The UspA domain-containing protein from bacteria poses a problem of mixed chemistry. The site considered here sets aliphatic and aromatic side chains beside charges of both signs and exposed backbone, so a binder must cover nonpolar surface without leaving buried polar groups unpaired.

The target sequence is: MIYRPKAGDFKNKPTPLDDRGGMSQEKILVPLGPDSRDLKAVHHALALAKRVKARVYLLFFRDASLKHGTPSLVEDACTEVIQTACEDGLQVSYHISESNYEDELLSVIESKHIDLIVMNHTETGLEKAIRRIIPLISCQVVQVRDKNDINFLS

The starting design, a helical minibinder of 65 residues, is: QSVREELARFFRNNRDALRAALGLLRILKREARKLKKAGNEEAAEEVRALKKVVERIIARFLSDL

The two are predicted to dock like this:
């Protein structure tokens, strides 16, 4: 089960980020599949968050069919990146899921009020899931195809 | 056209404008859905076309990060 703060935890936090006046903090989700080896979307999301003072959520999917708790290579590669980002004052958190892509994505998007999804180009299975949920979500989805090649999925 | 280029330059220099533009995309998506549900597909398509123009402008900014 993916960790989700209980309702009480959200009540103890500051007022909802969608405040009056249109100055709400943007929330960026970076979903990463179990076979991901690409950090371009992570680095891009962090660069954007630094610019616009956004919060970043990293969502690591693990392959439940393999039934082991060993982190993927991308999880290991992100450990120092996350620590460095947090030390630099960025609001970064991560979550691990063994659930199917669509159910977990919809759950996280709703519970965290995600404004933007930033994903890698090389995530074929994850991309199919994202494209299937696009009609169901209000947030925007961008794909990092190359360092300087960002495209909206629509 | 030069308006798109000027908007991209503006967004590179203004954090609040980028946040507003991302919010605009969210609004345009919602309005297109509402128009489609109301049966007004012609208006929904016009809103989706506008959304694509805004997306192209923002994508240029994002590509420079």
């Amino acid at each position: 089960m993916i960790y989700r703060p209980k309702a009480g935890d959200f009540k103890n936090k500051p007022t909802p980020l969608d405040d009056r006046g249109g100055m709400s903090q943007e929330k960026i989700l970076v979903p990463l599949g179990p076979d991901s080896r690409d950090l371009k979307a992570v680095h891009h999301a962090l660069a954007l968050a630094k610019r616009v003072k956004a919060r970043v959520y990293l969502l690591f999917f693990r392959d439940a069919s393999l039934k082991h708790g060993t982190p993927s290579l991308v999880e290991d590669a992100c450990t120092e990146v996350i620590q460095t980002a947090c030390e630099d004052g960025l609001q970064v958190s991560y979550h691990i899921s063994e659930s199917n892509y669509e159910d977990e994505l919809l759950s996280v998007i709703e519970s965290k009020h995600i404004d933007l999804i930033v994903m890698n180009h090389t995530e074929t299975g994850l991309e199919k899931a994202i494209r299937r949920i696009i009609p169901l979500i209000s947030c925007q989805v961008v794909q990092v195809r190359d360092k300087n090649d960002i495209n909206f999925l629509s | 056209q030069s308006v798109r280029e000027e908007l991209a330059r503006f967004f590179r220099n203004n954090r609040d404008a980028l946040r507003a533009a991302l919010g605009l995309l969210r609004i345009l998506k919602r309005e297109a859905r509402k128009l489609k549900k109301a049966g007004n597909e012609e208006a929904a398509e016009e809103v989706r076309a506008l959304k694509k123009v805004v997306e192209r402008i923002i994508a240029r900014f994002l590509s420079d990060l």

All structures and binding outcomes below are computed predictions rather than measurements. Each variant is made from, and compared with, the current lead, initially the starting design.

## Variant 1

Ala59Phe/Leu65Thr is predicted to impair binding. In the current lead, binder Ala59 lies against target Phe152, and binder Leu65 against target Leu48 and Arg51. Phenylalanine may crowd the former site and threonine underfill the latter, but the variant cannot be placed reliably enough to tell.

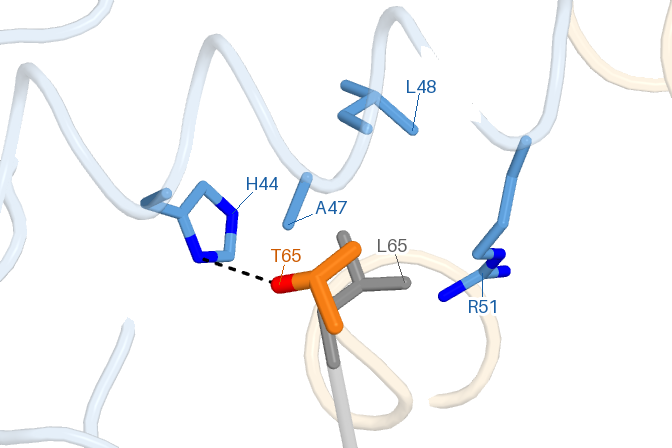
Leu65Thr near target Leu48 and Arg51, with the old side chain gray, the new one orange and target residues blue. The close-ups each come from a single predicted structure, whose polar contacts are dashed; a bond that most other predictions lack is treated as absent in the text.

## Variant 2

Leu22Phe/Leu62Ala ranks lower. Binder Leu22 only grazes target Glu26, whereas binder Leu62 nestles against target Leu48 and Ile150. Alanine would plausibly sacrifice that nonpolar contact, although the new arrangement is uncertain and the phenylalanine may also contribute.

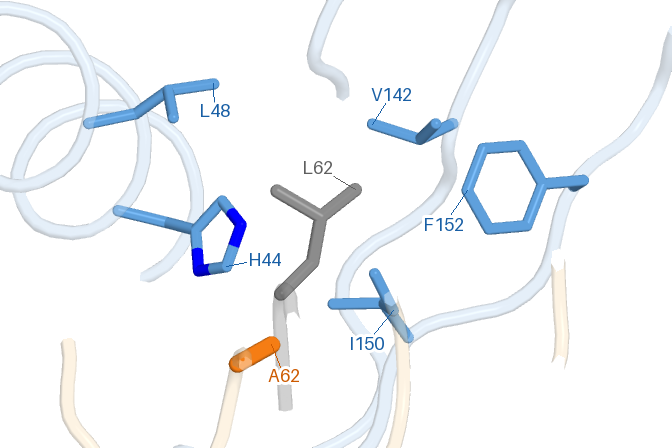
Leu62Ala beside target His44, Leu48 and Ile150.

## Variant 3

Arg33Ile/Leu62Ala is computed to be unfavorable. Besides shortening binder Leu62 again, it removes an arginine that hydrogen-bonds to the target backbone at Ile134, Pro135 and Ile137. An isoleucine side chain cannot donate such bonds. No dependable complex emerges, and either loss could be responsible.

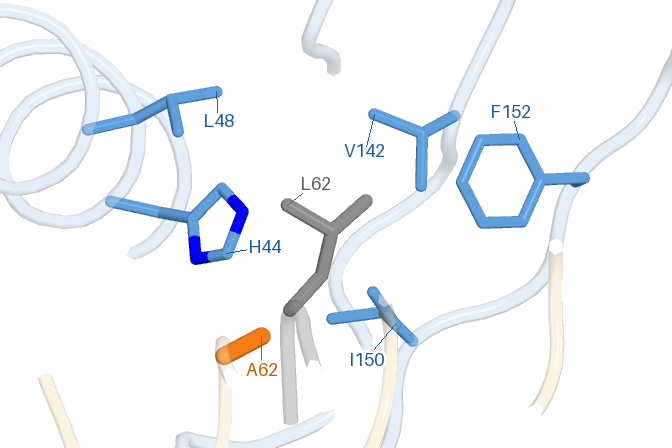
Leu62Ala with target Leu48, Val142 and Ile150.

## Variant 4

Arg19Lys/Leu65Asn ranks about the same and is not retained. Binder Lys19 stays against target Glu26 and gains a salt bridge to target Asp115, losing arginine's hydrogen bond to the target Val52 backbone. Binder Asn65 only brushes the surface where leucine rested. New contacts from binder Leu22 to target Asp115, Leu116 and Gln140 may help offset the losses.

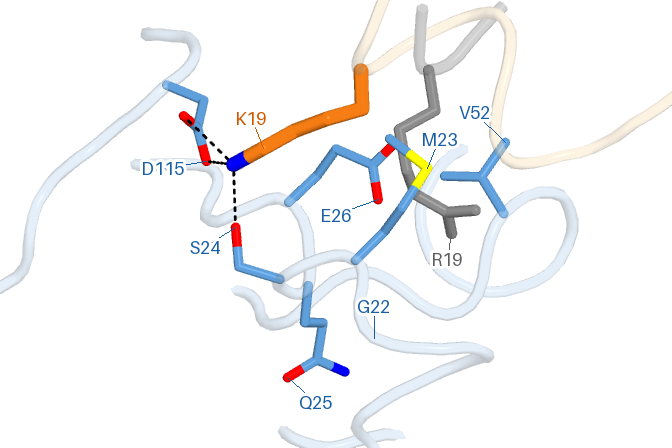
Arg19Lys among target Glu26, Val52 and Asp115.

## Variant 5

Ile58Met is predicted to improve binding and becomes the current lead. Both side chains contact target Phe152, but flexible, unbranched methionine may fit the ring more comfortably. Elsewhere, binder Arg19 trades its bond to the target Val52 backbone for a salt bridge with target Glu26.

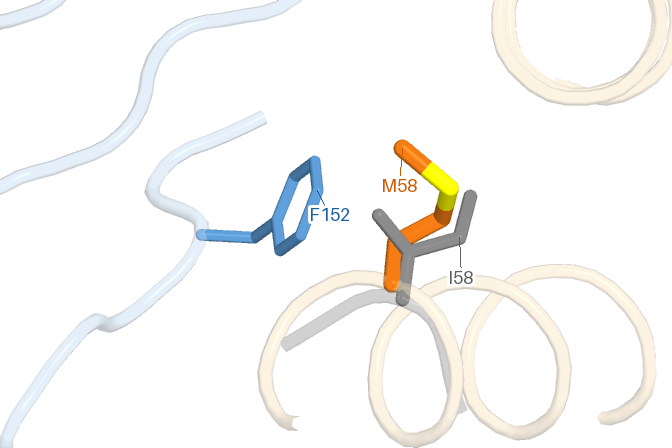
Ile58Met next to target Phe152.

## Variant 6

Asn13Trp/Met58His ranks far lower. Binder Asn13 scarcely reaches target Arg51, while binder Met58 rests on target Phe152. The more polar histidine may suit that ring poorly, or tryptophan may be too bulky; without a trustworthy model of the complex, both remain conjecture.

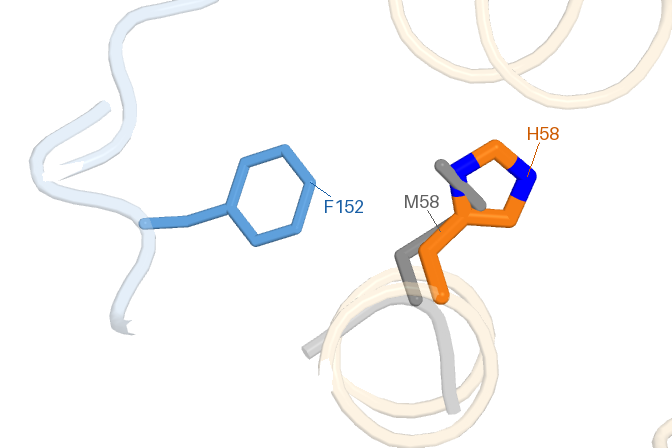
Met58His next to target Phe152.

## Variant 7

Leu18Ala/Arg19Lys is predicted to boost binding, and both changes are carried forward. Binder Ala18 largely withdraws from target Val52, while binder Lys19 lies against both Val52 and Glu26 of the target, without the former salt bridge. Binder Arg26 gains a hydrogen bond to the target Ile114 backbone, and binder Phe61 meets target Arg51, so the benefit may come from a wider resettling.

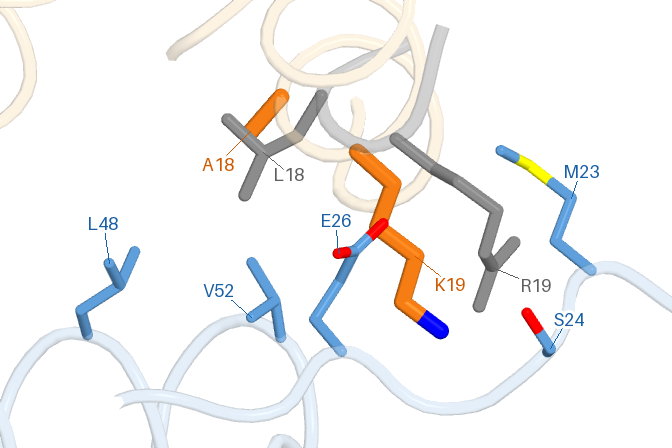
Leu18Ala and Arg19Lys near target Glu26 and Val52.

## Variant 8

Arg26Leu/Lys29Arg/Arg33Gly is predicted to be very harmful. Binder Leu26 still touches target Asp115 but cannot reproduce arginine's salt bridge to it. Binder Gly33 gives up the bonds to the target backbone and may also destabilize its helix. Since binder Arg29 preserves lysine's hydrogen bonds, the other changes are the likelier causes.

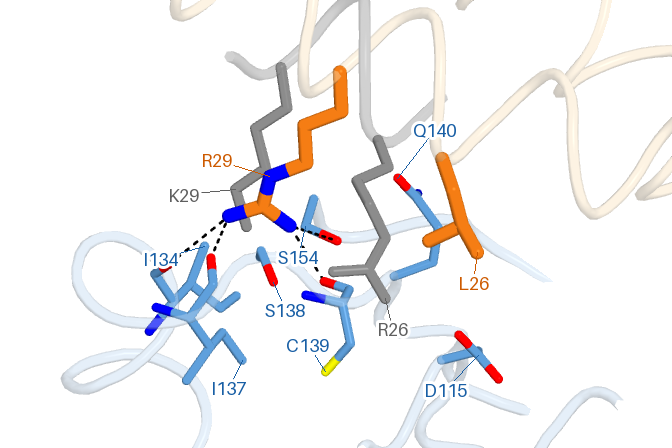
Arg26Leu and Lys29Arg with target Asp115, Ile134, Ile137 and Cys139.

## Variant 9

Ala18Pro/Ala20Val/Lys52Arg ranks higher and becomes the current lead. Binder Pro18 restores contact with target Val52, and it sits early in the second helix, where proline is most easily tolerated. Nearby, binder Arg15 and Lys19 gain hydrogen bonds to target Arg51 and Ser24, respectively. Binder Val20 and Arg52 make no persistent contact, which points to proline, although its effect is not isolated.

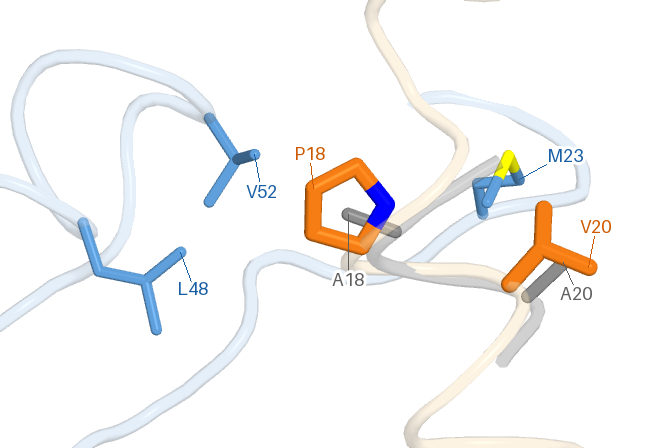
Ala18Pro and Ala20Val near target Met23, Leu48 and Val52.

## Variant 10

Leu22Met/Arg33Met is predicted to diminish binding. Binder Met22 keeps contact with target Leu116 but shifts from target Gln140 to Glu26. Binder Met33 merely skims target Pro135 and loses arginine's hydrogen bonds, suggesting that a long side chain without donors is insufficient there.

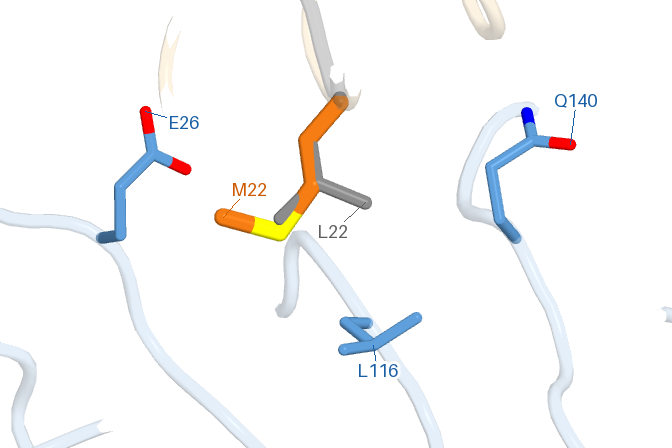
Leu22Met among target Glu26, Leu116 and Gln140.

## Variant 11

Phe61Gln/Leu62Met/Ser63Asp is computed to be strongly unfavorable. Binder Gln61 abandons the ring's contacts with target Leu48 and Arg51, and binder Met62 loses target Ile150. Binder Asp63 touches that isoleucine and bonds to the target backbone at Asn148 instead of Lys147. Reduced nonpolar coverage is a plausible cause.

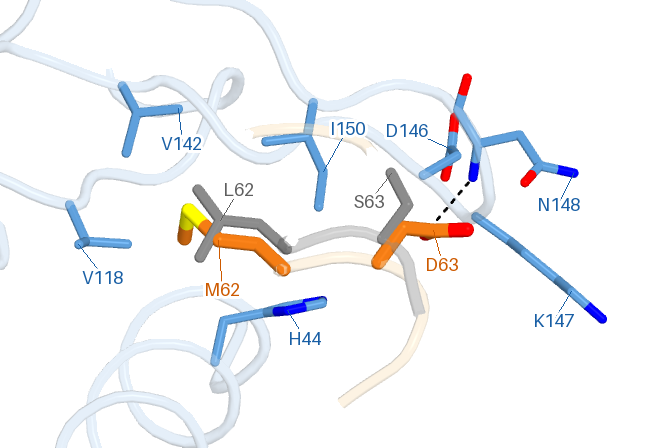
Leu62Met and Ser63Asp near target Val142, Lys147, Asn148 and Ile150.

## Variant 12

With Arg15Pro/Leu65Asn, the design ranks far lower. In a binder loop, Pro15 loses the backbone hydrogen bond and close contact that arginine made with target Arg51. At the binder's terminus, Asn65 keeps target Ala47 but releases target Leu48. This pairing cannot separate the two effects.

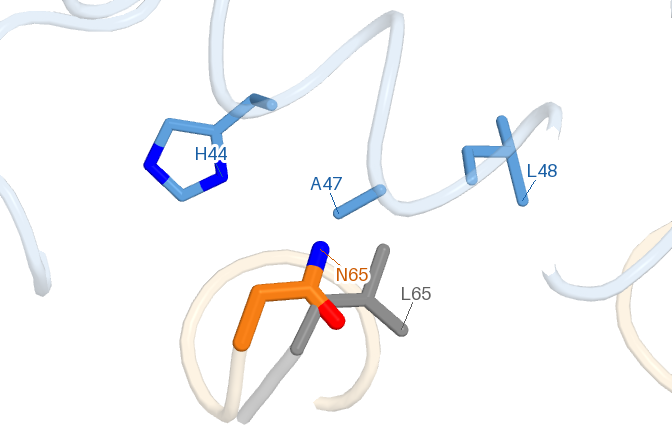
Leu65Asn beside target His44, Ala47 and Leu48.

## Variant 13

Lys29Met/Leu65Asn is predicted to impair binding severely. Binder Met29 touches target Ser138 and Ser154 but lacks the ammonium group that bonded to the target backbone at Ile134 and Ile137. Binder Asn65 again loses target Leu48, so the cost of removing lysine is unresolved.

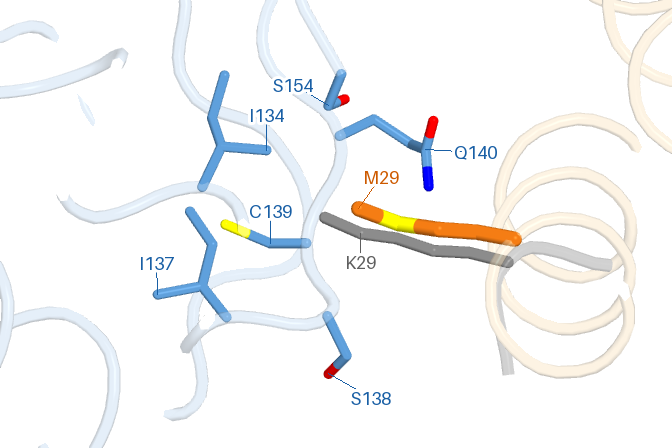
Lys29Met with target Ile134, Ile137, Ser138 and Ser154.

## Variant 14

Leu65Asn alone ranks far lower. The polar amide leaves target Leu48, and the distant binder residues Arg15 and Lys19 lose their hydrogen bonds to the target. This change could therefore explain much of the preceding two outcomes. Because variant 4 tolerates it alongside Arg19Lys, the value of leucine's nonpolar contact seems to depend on the surrounding design.

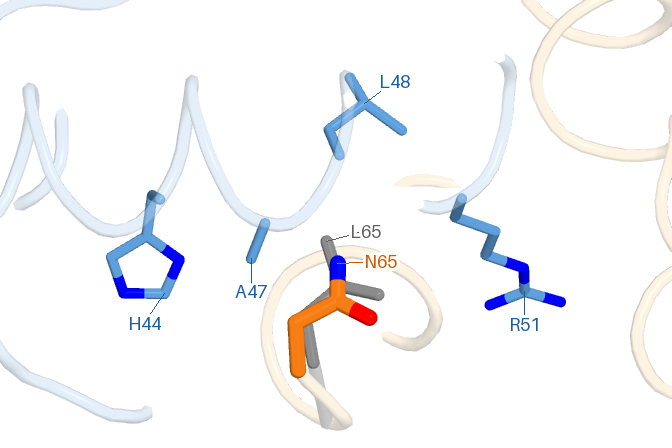
Leu65Asn beside target Ala47, Leu48 and Arg51.

## Variant 15

Leu62Ile is predicted to be harmless but offers no clear gain, so the current lead stands. Binder Ile62 keeps the backbone hydrogen bond to target His44 and the contacts with target Leu48 and Ile150, while leaning on target His44 instead of Val142. The isomers appear to cover this patch comparably.

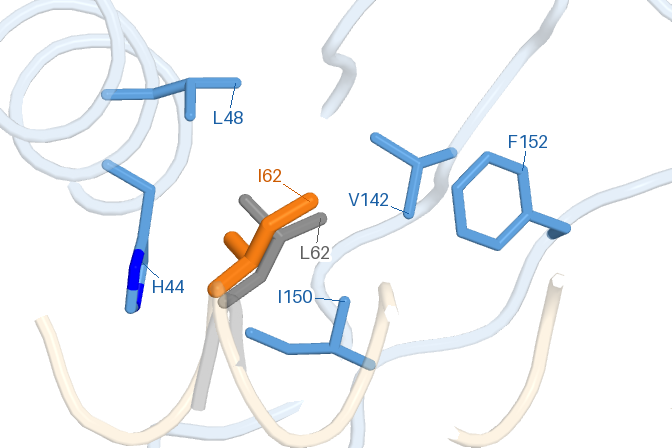
Leu62Ile among target His44, Leu48, Val142 and Ile150.

## Variant 16

Glu55Gln/Phe61Tyr ranks lower. Binder Gln55 contacts target Phe152, as glutamate did. Binder Tyr61, however, draws away from target Leu48 and Arg51, and binder Met58 also loses that leucine. The added hydroxyl may disturb this cluster, though the lost charge could matter too.

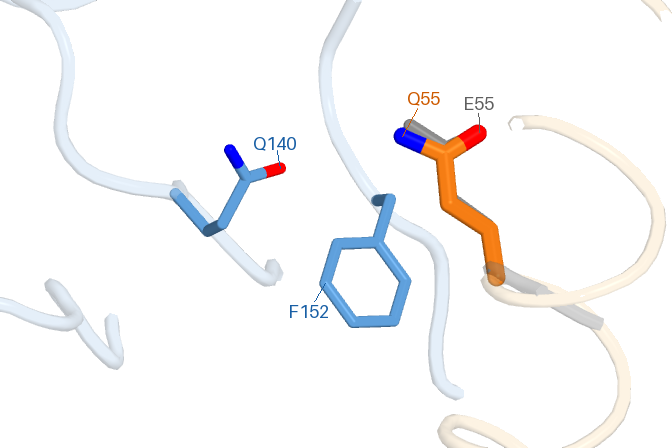
Glu55Gln near target Gln140 and Phe152.

## The resulting design

Variant 9 is the best design overall and ranks far higher than the start, with a confidently predicted interface. It carries Leu18Pro/Arg19Lys/Ala20Val/Lys52Arg/Ile58Met.

Its sequence is: QSVREELARFFRNNRDAPKVALGLLRILKREARKLKKAGNEEAAEEVRALKRVVERIMARFLSDL

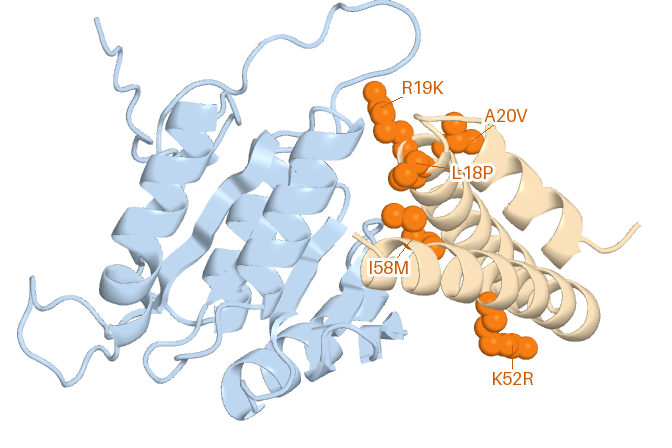
The final complex, with the target pale blue, the binder pale orange and side chains that differ from the start as orange spheres.

The predictions favor nonpolar coverage of target Leu48, Val142, Ile150 and Phe152 by the binder's third helix and terminus: methionine at 58, phenylalanine at 61, leucine or isoleucine at 62, and leucine at 65. Single changes support the choices at 58, 62 and 65, whereas the other preferences are inferred from combinations.

On the binder's second helix, they favor positively charged hydrogen-bond donors, with Arg26 facing target Asp115, and binder Lys29 and Arg33 addressing the target backbone around Ile134 to Ile137. Binder Arg15, Pro18 and Lys19 together suit the edge formed by target Arg51, Val52 and Glu26. The predictions argue against stripping donors from binder positions 26, 29 and 33, shrinking position 62, or placing more polar side chains at 58, 61 and 65.